The binding site on this bacterial Hsp90 (heat-shock protein 90) poses a problem of mixed chemistry. Its largely helical surface sets acidic and basic side chains among aliphatic and aromatic ones, so a binder must cover nonpolar patches while compensating any charged group that it deprives of water. The binder here is an antibody Fv, followed through a ranked series of variants. All structures and all shifts in binding come from computation, and none from measurement.

Target sequence: MKEITQIVQEMISAHSCYQGLKDAGQAYLDSIGTDMEKQAAKKLIEVTEDSVQSIDEVLEFFQSERGKQVFGEETAANLTKQAKEVKAKDGKYCFCPACTAGVELLKRKAEIL

Starting design: VH: EVQLVQSGAEVKKPGSSVKVSCKASGNTFSFRAYSWVRQAPGQGLEWMGVINPYYGTTNYAQKFQGRVTITADESTSTAYMELSSLRSEDTAVYYCAREKKSFMGISFDYWGQGTLVTVSS VL: NFMLTQPHSVSESPGKTVTISCTRSSGDIGSSSVQWYQQRPGSAPTTVIYEDPQRFSGVPDRFSGSIDSSSNSASLTISGLKTEDEADYYCQSYDNSLGTYVFGGGTKLTVL

Predicted complex (target, then binder):
């Protein structure tokens, strides 16, 4: 079982991680062992909840004209296929590394709150 | 969900300044950017500027450069917009709005209720 | 920098479909995402469409957004038009070079 700090580090190190989430994660890691730890954890969880993207959001983006421009048609088609597979298995969230780690953190949020 | 609650309406004389506040609920204030947008009576929306509270950095529309100052107080989760050297054409409703940013783009997800500033002699 | 141009007003009957255009004056419409905001009289704006096709939480699927590179424009389409859709609608994009937000002039939608 990965340590919570390892999950946070993986989340904020991901290429696509939103800067506000990187900042909240780093602030949490810096707070460990201080009396600010619980407050920083609460803020991190709320920013994480606010930042993870739904599978429906990313699926629609990958199929859009803008998604094709950003990724190229072949890659956008592959990402669309992957998003449909996640949705078919009743997955609710984006499968990128940042969102995968973020969802894992949210499942275990009680350990740090 | 986040609520943005702004300070009350103000009546100001030309040449004075006004400072409007915008308090955000929840614990995400420091990690999101906040913009100010105004709307003169019968007119459209006009962007004024933005602050990132974590870094304290700002960017202002050219029209307001030198007259607008946007600040943030992380301890109270409150953004402020101060507009100086007021003129009658500054009469407007002033809104704060929270930035939503992802790899897909930049938008506003939550808006304050608006603050009417009336500038009259 | 660029401007976003919208029709001043549009009208249509309940149950029909209306499309509101948003044309970018210079540079490519696809270079930054396009948002749509709804503003009812006396109220603050609310987000309806963000990041081109995305509907904000609680917005019915009869609202849709799109872009068209050939006309250099974005569109908000409202199908199954209801009287409650009567409002002002603003498009918005972002100027990456200046770090600024650009709003269209707004469109008054009347449902007759």
């Amino acid at each position: 079982m990965k340590e919570i700090t390892q999950i946070v580090q993986e989340m904020i190190s991901a290429h696509s991680c939103y800067q506000g989430l990187k900042d909240a994660g780093q602030a949490y890691l810096d707070s460990i062992g201080t009396d600010m730890e619980k407050q920083a954890a609460k803020k991190l969880i709320e920013v994480t909840e606010d930042s993870v993207q739904s599978i429906d959001e990313v699926l629609e983006f990958f199929q859009s004209e803008r998604g094709k421009q950003v990724f190229g048609e072949e890659t956008a088609a592959n990402l669309t296929k992957q998003a449909k597979e996640v949705k078919a298995k009743d997955g609710k969230y984006c499968f990128c590394p940042a969102c995968t780690a973020g969802v894992e953190l949210l499942k275990r949020k009680a350990e740090i709150l | 969900e986040v609520q943005l609650v702004q300070s009350g309406a103000e009546v100001k004389k030309p040449g004075s300044s006004v400072k409007v506040s915008c308090k955000a609920s929840g614990n995400t204030f420091s990690f999101r950017a906040y913009s100010w947008v105004r709307q003169a009576p019968g007119q459209g929306l006009e962007w004024m500027g933005v602050i990132n509270p974590y870094y304290g950095t700002t960017n202002y529309a050219q029209k307001f450069q030198g007259r607008v100052t946007i600040t943030a107080d992380e301890s109270t989760s409150t953004a402020y917009m101060e507009l100086s050297s007021l003129r009658s054409e500054d009469t407007a409703v002033y809104y704060c709005a929270r930035e939503k940013k992802s790899f897909m783009g930049i938008s506003f997800d939550y808006w304050g209720q608006g603050t009417l500033v009336t500038v009259s002699s | 920098n660029f401007m976003l141009t919208q029709p001043h007003s549009v009208s249509e009957s309940p149950g029909k479909t209306v499309t509101i255009s948003c044309t970018r004056s210079s540079g490519d419409i696809g270079s930054s995402s396009v948002q749509w905001y709804q503003q009812r009289p006396g109220s603050a704006p609310t987000t309806v469409i963000y990041e081109d096709p995305q509907r904000f939480s609680g917005v019915p699927d009869r609202f849709s957004g799109s872009i068209d590179s050939s006309s250099n424009s974005a569109s908000l389409t409202i199908s199954g038009l209801k009287t409650e859709d009567e409002a002002d609608y603003y498009c918005q994009s972002y100027d990456n070079s200046l770090g600024t937000y650009v709003f269209g002039g707004g469109t008054k939608l009347t449902v007759l």

Binder residues are labelled VH or VL and numbered sequentially along each chain, without an antibody numbering scheme.

## Step 1: VL positions 30 and 54

With VL Gly30Ile and VL Gln54Trp in place, the binder is predicted to bind worse than the starting design. The backbone of VL Gly30 hydrogen-bonds to target Arg66, while VL Gln54 rests against target Glu57 and bonds to its backbone. Both replacements add nonpolar bulk at polar contacts, which may be the difficulty. The variant cannot be placed reliably on the target, however, and neither edit can be blamed alone. Both are dropped.

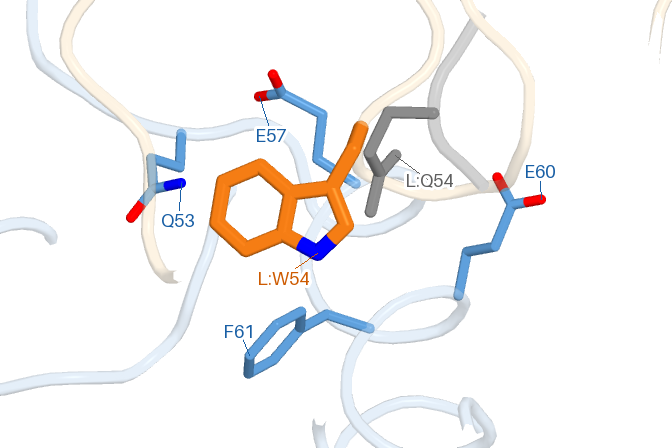
VL Gln54Trp is laid onto the earlier pose near target Gln53, Glu57, Glu60 and Phe61, with the old side chain gray, the new one orange and target residues blue. Each close-up shows one of several predicted models, with close polar atoms joined by dashes; the text goes by what most predictions agree on, which may be fewer bonds.

## Step 2: VH position 103

What VH Phe103Gly does to predicted binding is weaken it. In the starting design, this CDR-H3 ring lies against target Phe61 and Phe71, burying aromatic surface on both sides. Glycine offers no such cover and makes a loop more flexible, and either effect could explain why no dependable binding geometry emerges. The phenylalanine stays.

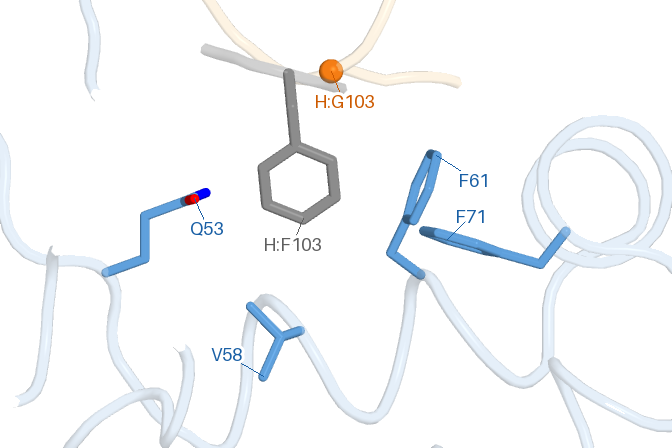
VH Phe103Gly is overlaid on the earlier pose beside target Gln53, Val58, Phe61 and Phe71.

## Step 3: VH position 27

With VH Asn27Gly, predicted affinity goes down. The asparagine, in CDR-H1, lies along target Lys43 and Glu46 and hydrogen-bonds to Glu46 through both side chain and backbone. Glycine could keep only the backbone bond, so the polar side chain probably matters, although the variant's own contacts are uncertain. The starting design remains the best so far.

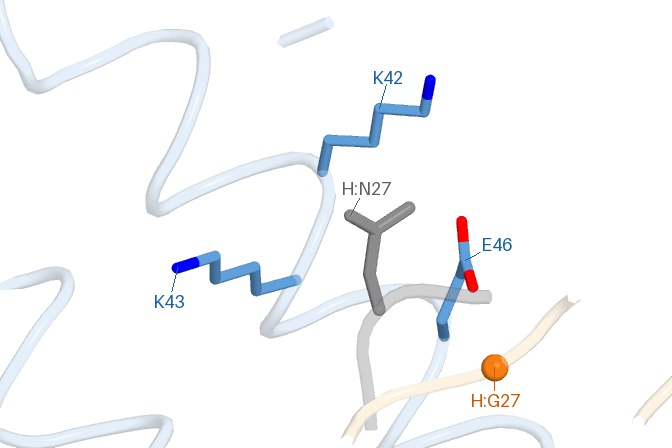
VH Asn27Gly is shown on the earlier pose with target Lys42, Lys43 and Glu46.

## Step 4: VH positions 27 and 31

For VH Asn27Tyr with VH Phe31Trp, the prediction is impaired binding. VH Phe31 sits among target Gly20, Asp23, Ala24, Lys43 and Val47, where small helical residues leave room for a ring. Tryptophan may be too large for that space, and tyrosine may fail to reproduce the asparagine's bonding to target Glu46. With two edits and no trustworthy pose, these explanations cannot be separated. Neither edit is kept.

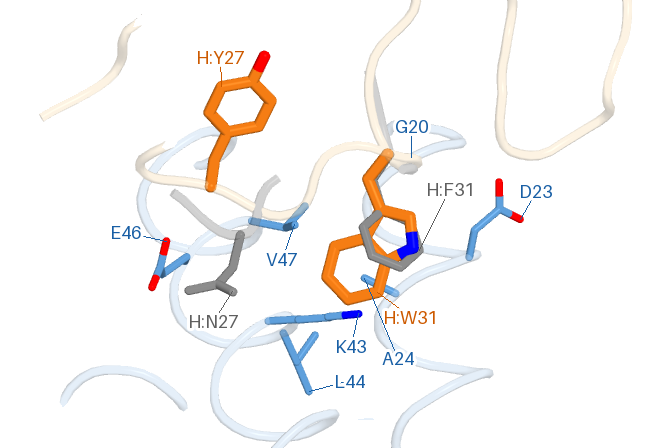
VH Phe31Trp and Asn27Tyr are laid onto the earlier pose among target Gly20, Asp23, Ala24, Lys43, Leu44, Glu46 and Val47.

## Step 5: VH position 55 and VL position 30

For the variant carrying VH Tyr55Arg and VL Gly30Arg, the interface is predicted to bind far better. In CDR-H2, the tyrosine touches and hydrogen-bonds to target Asp23, whereas the arginine forms a salt bridge with it and also reaches target Gln19. In CDR-L1, VL Arg30 keeps the backbone bond to target Arg66, adds one to target Gln69 and leans on that residue. Elsewhere, VL Gln54 loses its packing against target Glu57.

Pairing a carboxylate with a positive charge is a likely source of the gain, but the new VL contacts may share the credit. Both edits enter the best design so far.

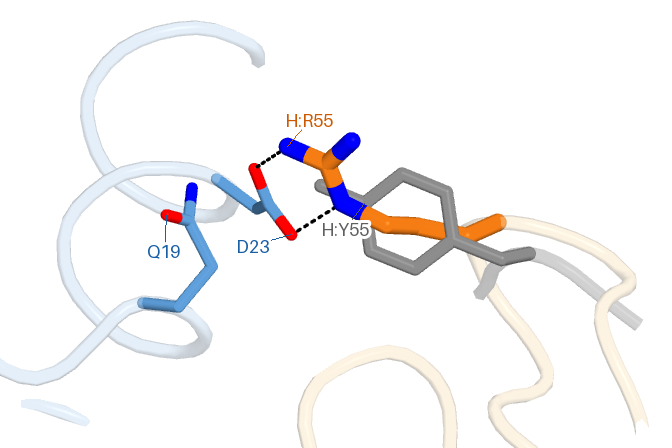
VH Tyr55Arg is shown with target Gln19 and Asp23.

## Step 6: VH position 33

With VH Ala33Lys in place, the binder is expected to bind better still. Both residues only graze target Tyr18 from CDR-H1, and VH Arg55 loses its contact with target Gln19, so the contacts do not explain the gain. Longer-range attraction to the site's acidic groups is one possibility. The lysine is carried forward.

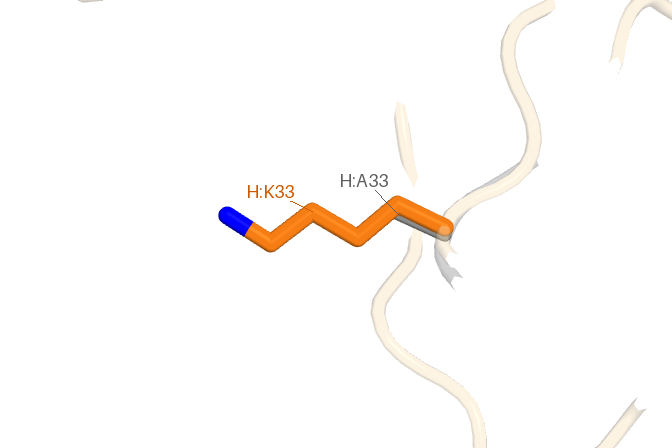
VH Ala33Lys is shown with no target residue close enough to be drawn.

## Step 7: VH position 55

The effect of VH Arg55Trp on computed binding is to weaken it greatly. Tryptophan cannot replace the salt bridge to target Asp23, and the variant finds no convincing placement. Designs with either tyrosine or tryptophan here rank well below those with arginine, which suggests that charge serves this position better than aromatic surface. Arginine is retained.

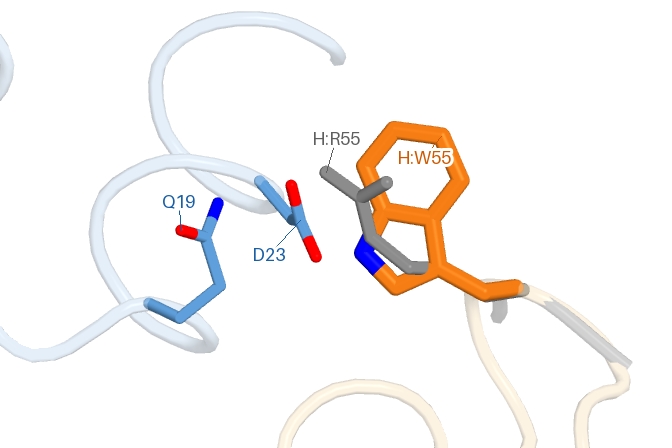
VH Arg55Trp is overlaid on the earlier pose beside target Gln19 and Asp23.

## Step 8: VH position 27 and VL position 30

With VH Asn27Glu and VL Arg30His, predicted affinity falls steeply. The glutamate lies against target Lys42, Lys43 and Glu46 and keeps the backbone bond to Glu46, but the side-chain bond disappears. The histidine keeps the backbone bond to target Arg66 and touches target Gln69 without bonding to it. VH Met104 also leaves target Arg66, while VL Ile67 gains contact with that residue and VH Arg32 packs against target Asp50.

Lost hydrogen bonds and a new negative charge beside target Glu46 could both contribute. The edits are not tested separately, and both are discarded.

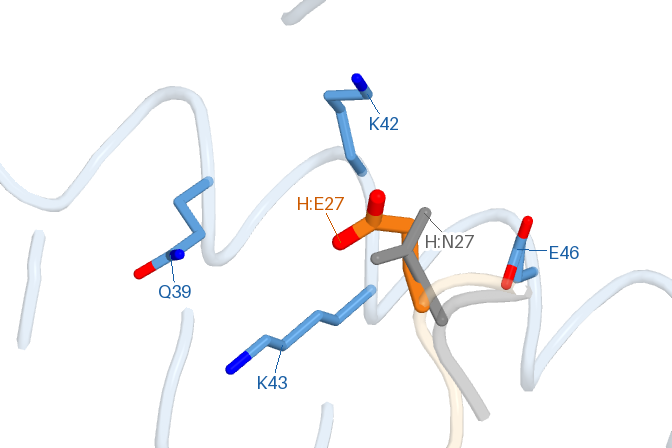
VH Asn27Glu is shown with target Gln39, Lys42, Lys43 and Glu46.

## Step 9: VH position 30

For VH Ser30Val, the modelled result is severely impaired binding. The serine only brushes target Lys43, the valine makes no lasting contact, and neighbouring VH Phe31 even gains contact with target Ala27. These changes do not account for so large a loss. A branched, nonpolar residue may disturb the shape or hydration of CDR-H1. Serine stays.

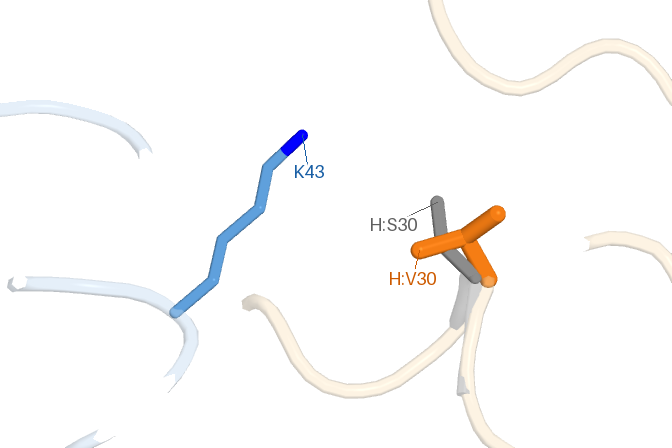
VH Ser30Val is shown beside target Lys43.

## Step 10: VH position 32

For the VH Arg32Tyr variant, the interface is predicted to bind far worse. The arginine rests on target Tyr18, forms a salt bridge with Asp50 and hydrogen-bonds to Ser51. With tyrosine, the binder adopts a different pose in which this residue merely skims target Glu60 and Phe61. The arginine's charged network therefore appears to help orient the whole Fv, and the edit is rejected.

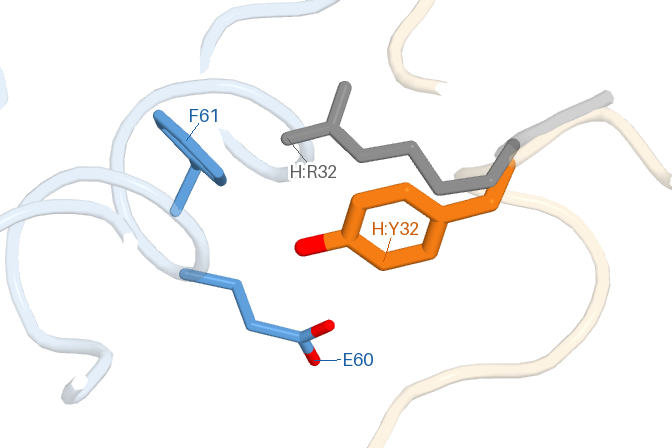
VH Arg32Tyr is shown near target Glu60 and Phe61, with the old binder laid onto the new pose.

## Step 11: VH position 28

With VH Thr28Lys in place, the binder is expected to bind far worse than the best design so far. Threonine fits against target Glu46 and Val47. Lysine gives up both and meets target Asp50 without forming a salt bridge. VH Asn27 also loses contact with target Lys43, although VL Gln54 regains its packing against target Glu57. A compact fit seems to count for more here than a positive charge near acidic residues, and threonine is kept.

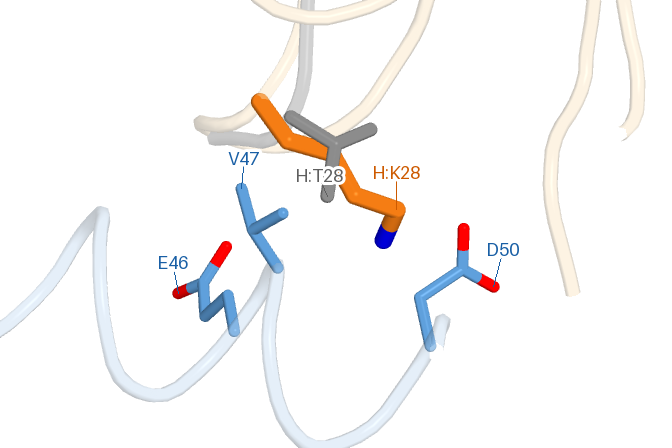
VH Thr28Lys is shown with target Glu46, Val47 and Asp50.

## Step 12: VL position 54

What VL Gln54Ile does to predicted binding is leave it about as it is. The CDR-L2 glutamine bonds to the backbone of target Glu57 and touches Glu60. Isoleucine loses the bond but lies against target Glu57, Glu60 and Phe61, while VH Phe103 gains contact with target Phe62. Added packing plausibly offsets the lost polar interaction. The best design so far keeps glutamine.

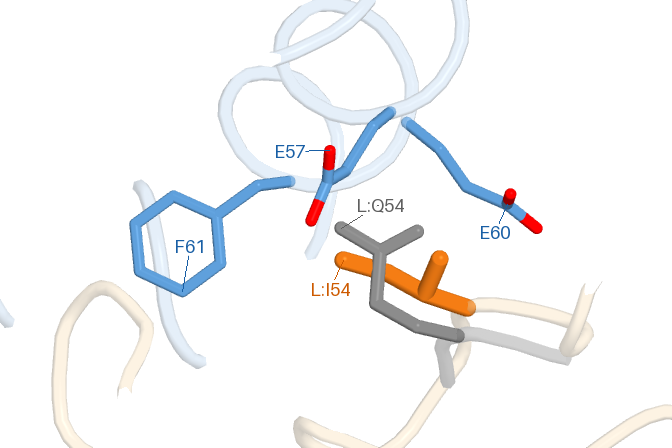
VL Gln54Ile is shown with target Glu57, Glu60 and Phe61.

## Step 13: VH positions 26 and 31

With VH Gly26Tyr and VH Phe31Tyr, computed affinity drops sharply. The glycine lies just within reach of target Glu46, and its replacement holds no stable contact. VH Tyr31 occupies the same patch as phenylalanine but lacks the backbone bond that VH Phe31 by now makes to target Tyr18.

The changes spread further. VH Asn27 loses its packing and backbone bond with target Glu46, and VH Arg98 loses its salt bridge to target Asp50, while VH Thr28 gains contact with target Lys43. This pattern suggests a displaced CDR-H1, for which either edit could be responsible. Neither is kept.

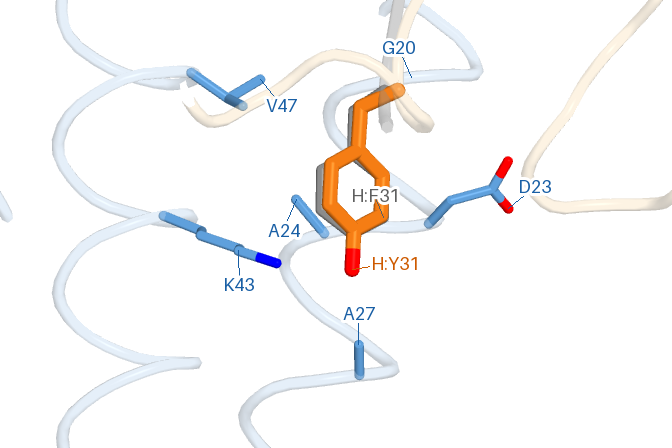
VH Phe31Tyr is shown among target Gly20, Asp23, Ala24, Ala27, Lys43 and Val47.

## Step 14: VL position 53

For VL Pro53Ser, the prediction is improved binding. Proline and serine both make only glancing contact with target Glu60 and Ser64, and the contact gained is a distant one, between VH Asn27 and target Lys42. Local contacts thus leave the result unexplained, though releasing proline's backbone constraint may let CDR-L2 settle more comfortably. The serine is carried forward.

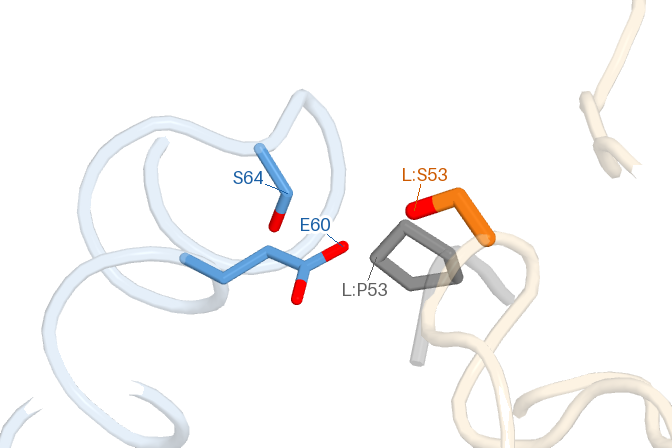
VL Pro53Ser is shown with target Glu60 and Ser64.

## The resulting design and the site's preferences

The best design overall carries VH Ala33Lys, VH Tyr55Arg, VL Gly30Arg and VL Pro53Ser. It is predicted to bind far better than the starting design, and its interface is modelled with confidence.

Final design: VH: EVQLVQSGAEVKKPGSSVKVSCKASGNTFSFRKYSWVRQAPGQGLEWMGVINPYRGTTNYAQKFQGRVTITADESTSTAYMELSSLRSEDTAVYYCAREKKSFMGISFDYWGQGTLVTVSS VL: NFMLTQPHSVSESPGKTVTISCTRSSGDIRSSSVQWYQQRPGSAPTTVIYEDSQRFSGVPDRFSGSIDSSSNSASLTISGLKTEDEADYYCQSYDNSLGTYVFGGGTKLTVL

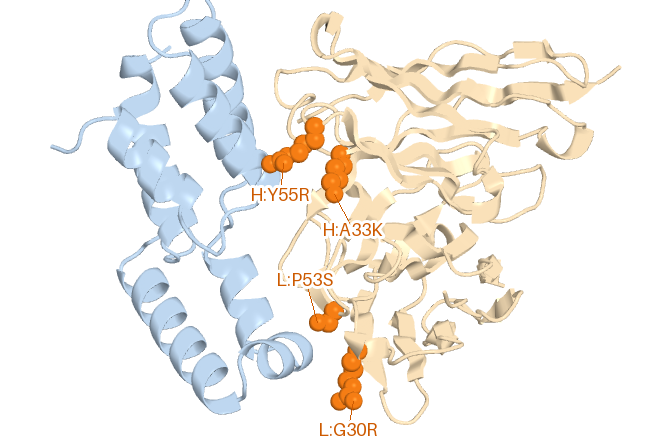
The whole final complex is shown with the target pale blue, the binder pale orange and the side chains that differ from the start as orange spheres.

The predictions favor arginines placed to pair with the target's aspartates: VH Arg55 with Asp23, and VH Arg32 and Arg98 with Asp50. They also favor phenylalanine on the nonpolar patches, at VH 103 against target Phe61 and Phe71, and probably at VH 31 against target Gly20, Ala24 and Val47, although that position is varied only in paired edits. Along the target helix bearing Lys43 and Glu46, they prefer the compact polar set of VH Asn27, Thr28 and Ser30.

On the VL side, the favored design bonds to target Arg66 and Gln69 through the backbone of VL Arg30, pairs VL Asp52 with target Arg66, and hydrogen-bonds to target Glu57 through VL Tyr50 and Gln54. VL 54 accepts isoleucine about as well as glutamine. At the margins, lysine at VH 33 and serine at VL 53 improve predicted binding with little direct contact.

The predictions disfavor replacing the arginines at VH 32 or 55 with aromatic residues, cutting VH 27 or 103 back to glycine, and adding bulk from VH 26 to 31. Positive charge alone is not enough, as lysine at VH 28 shows: it appears to help only where it preserves the fit of the surrounding loop.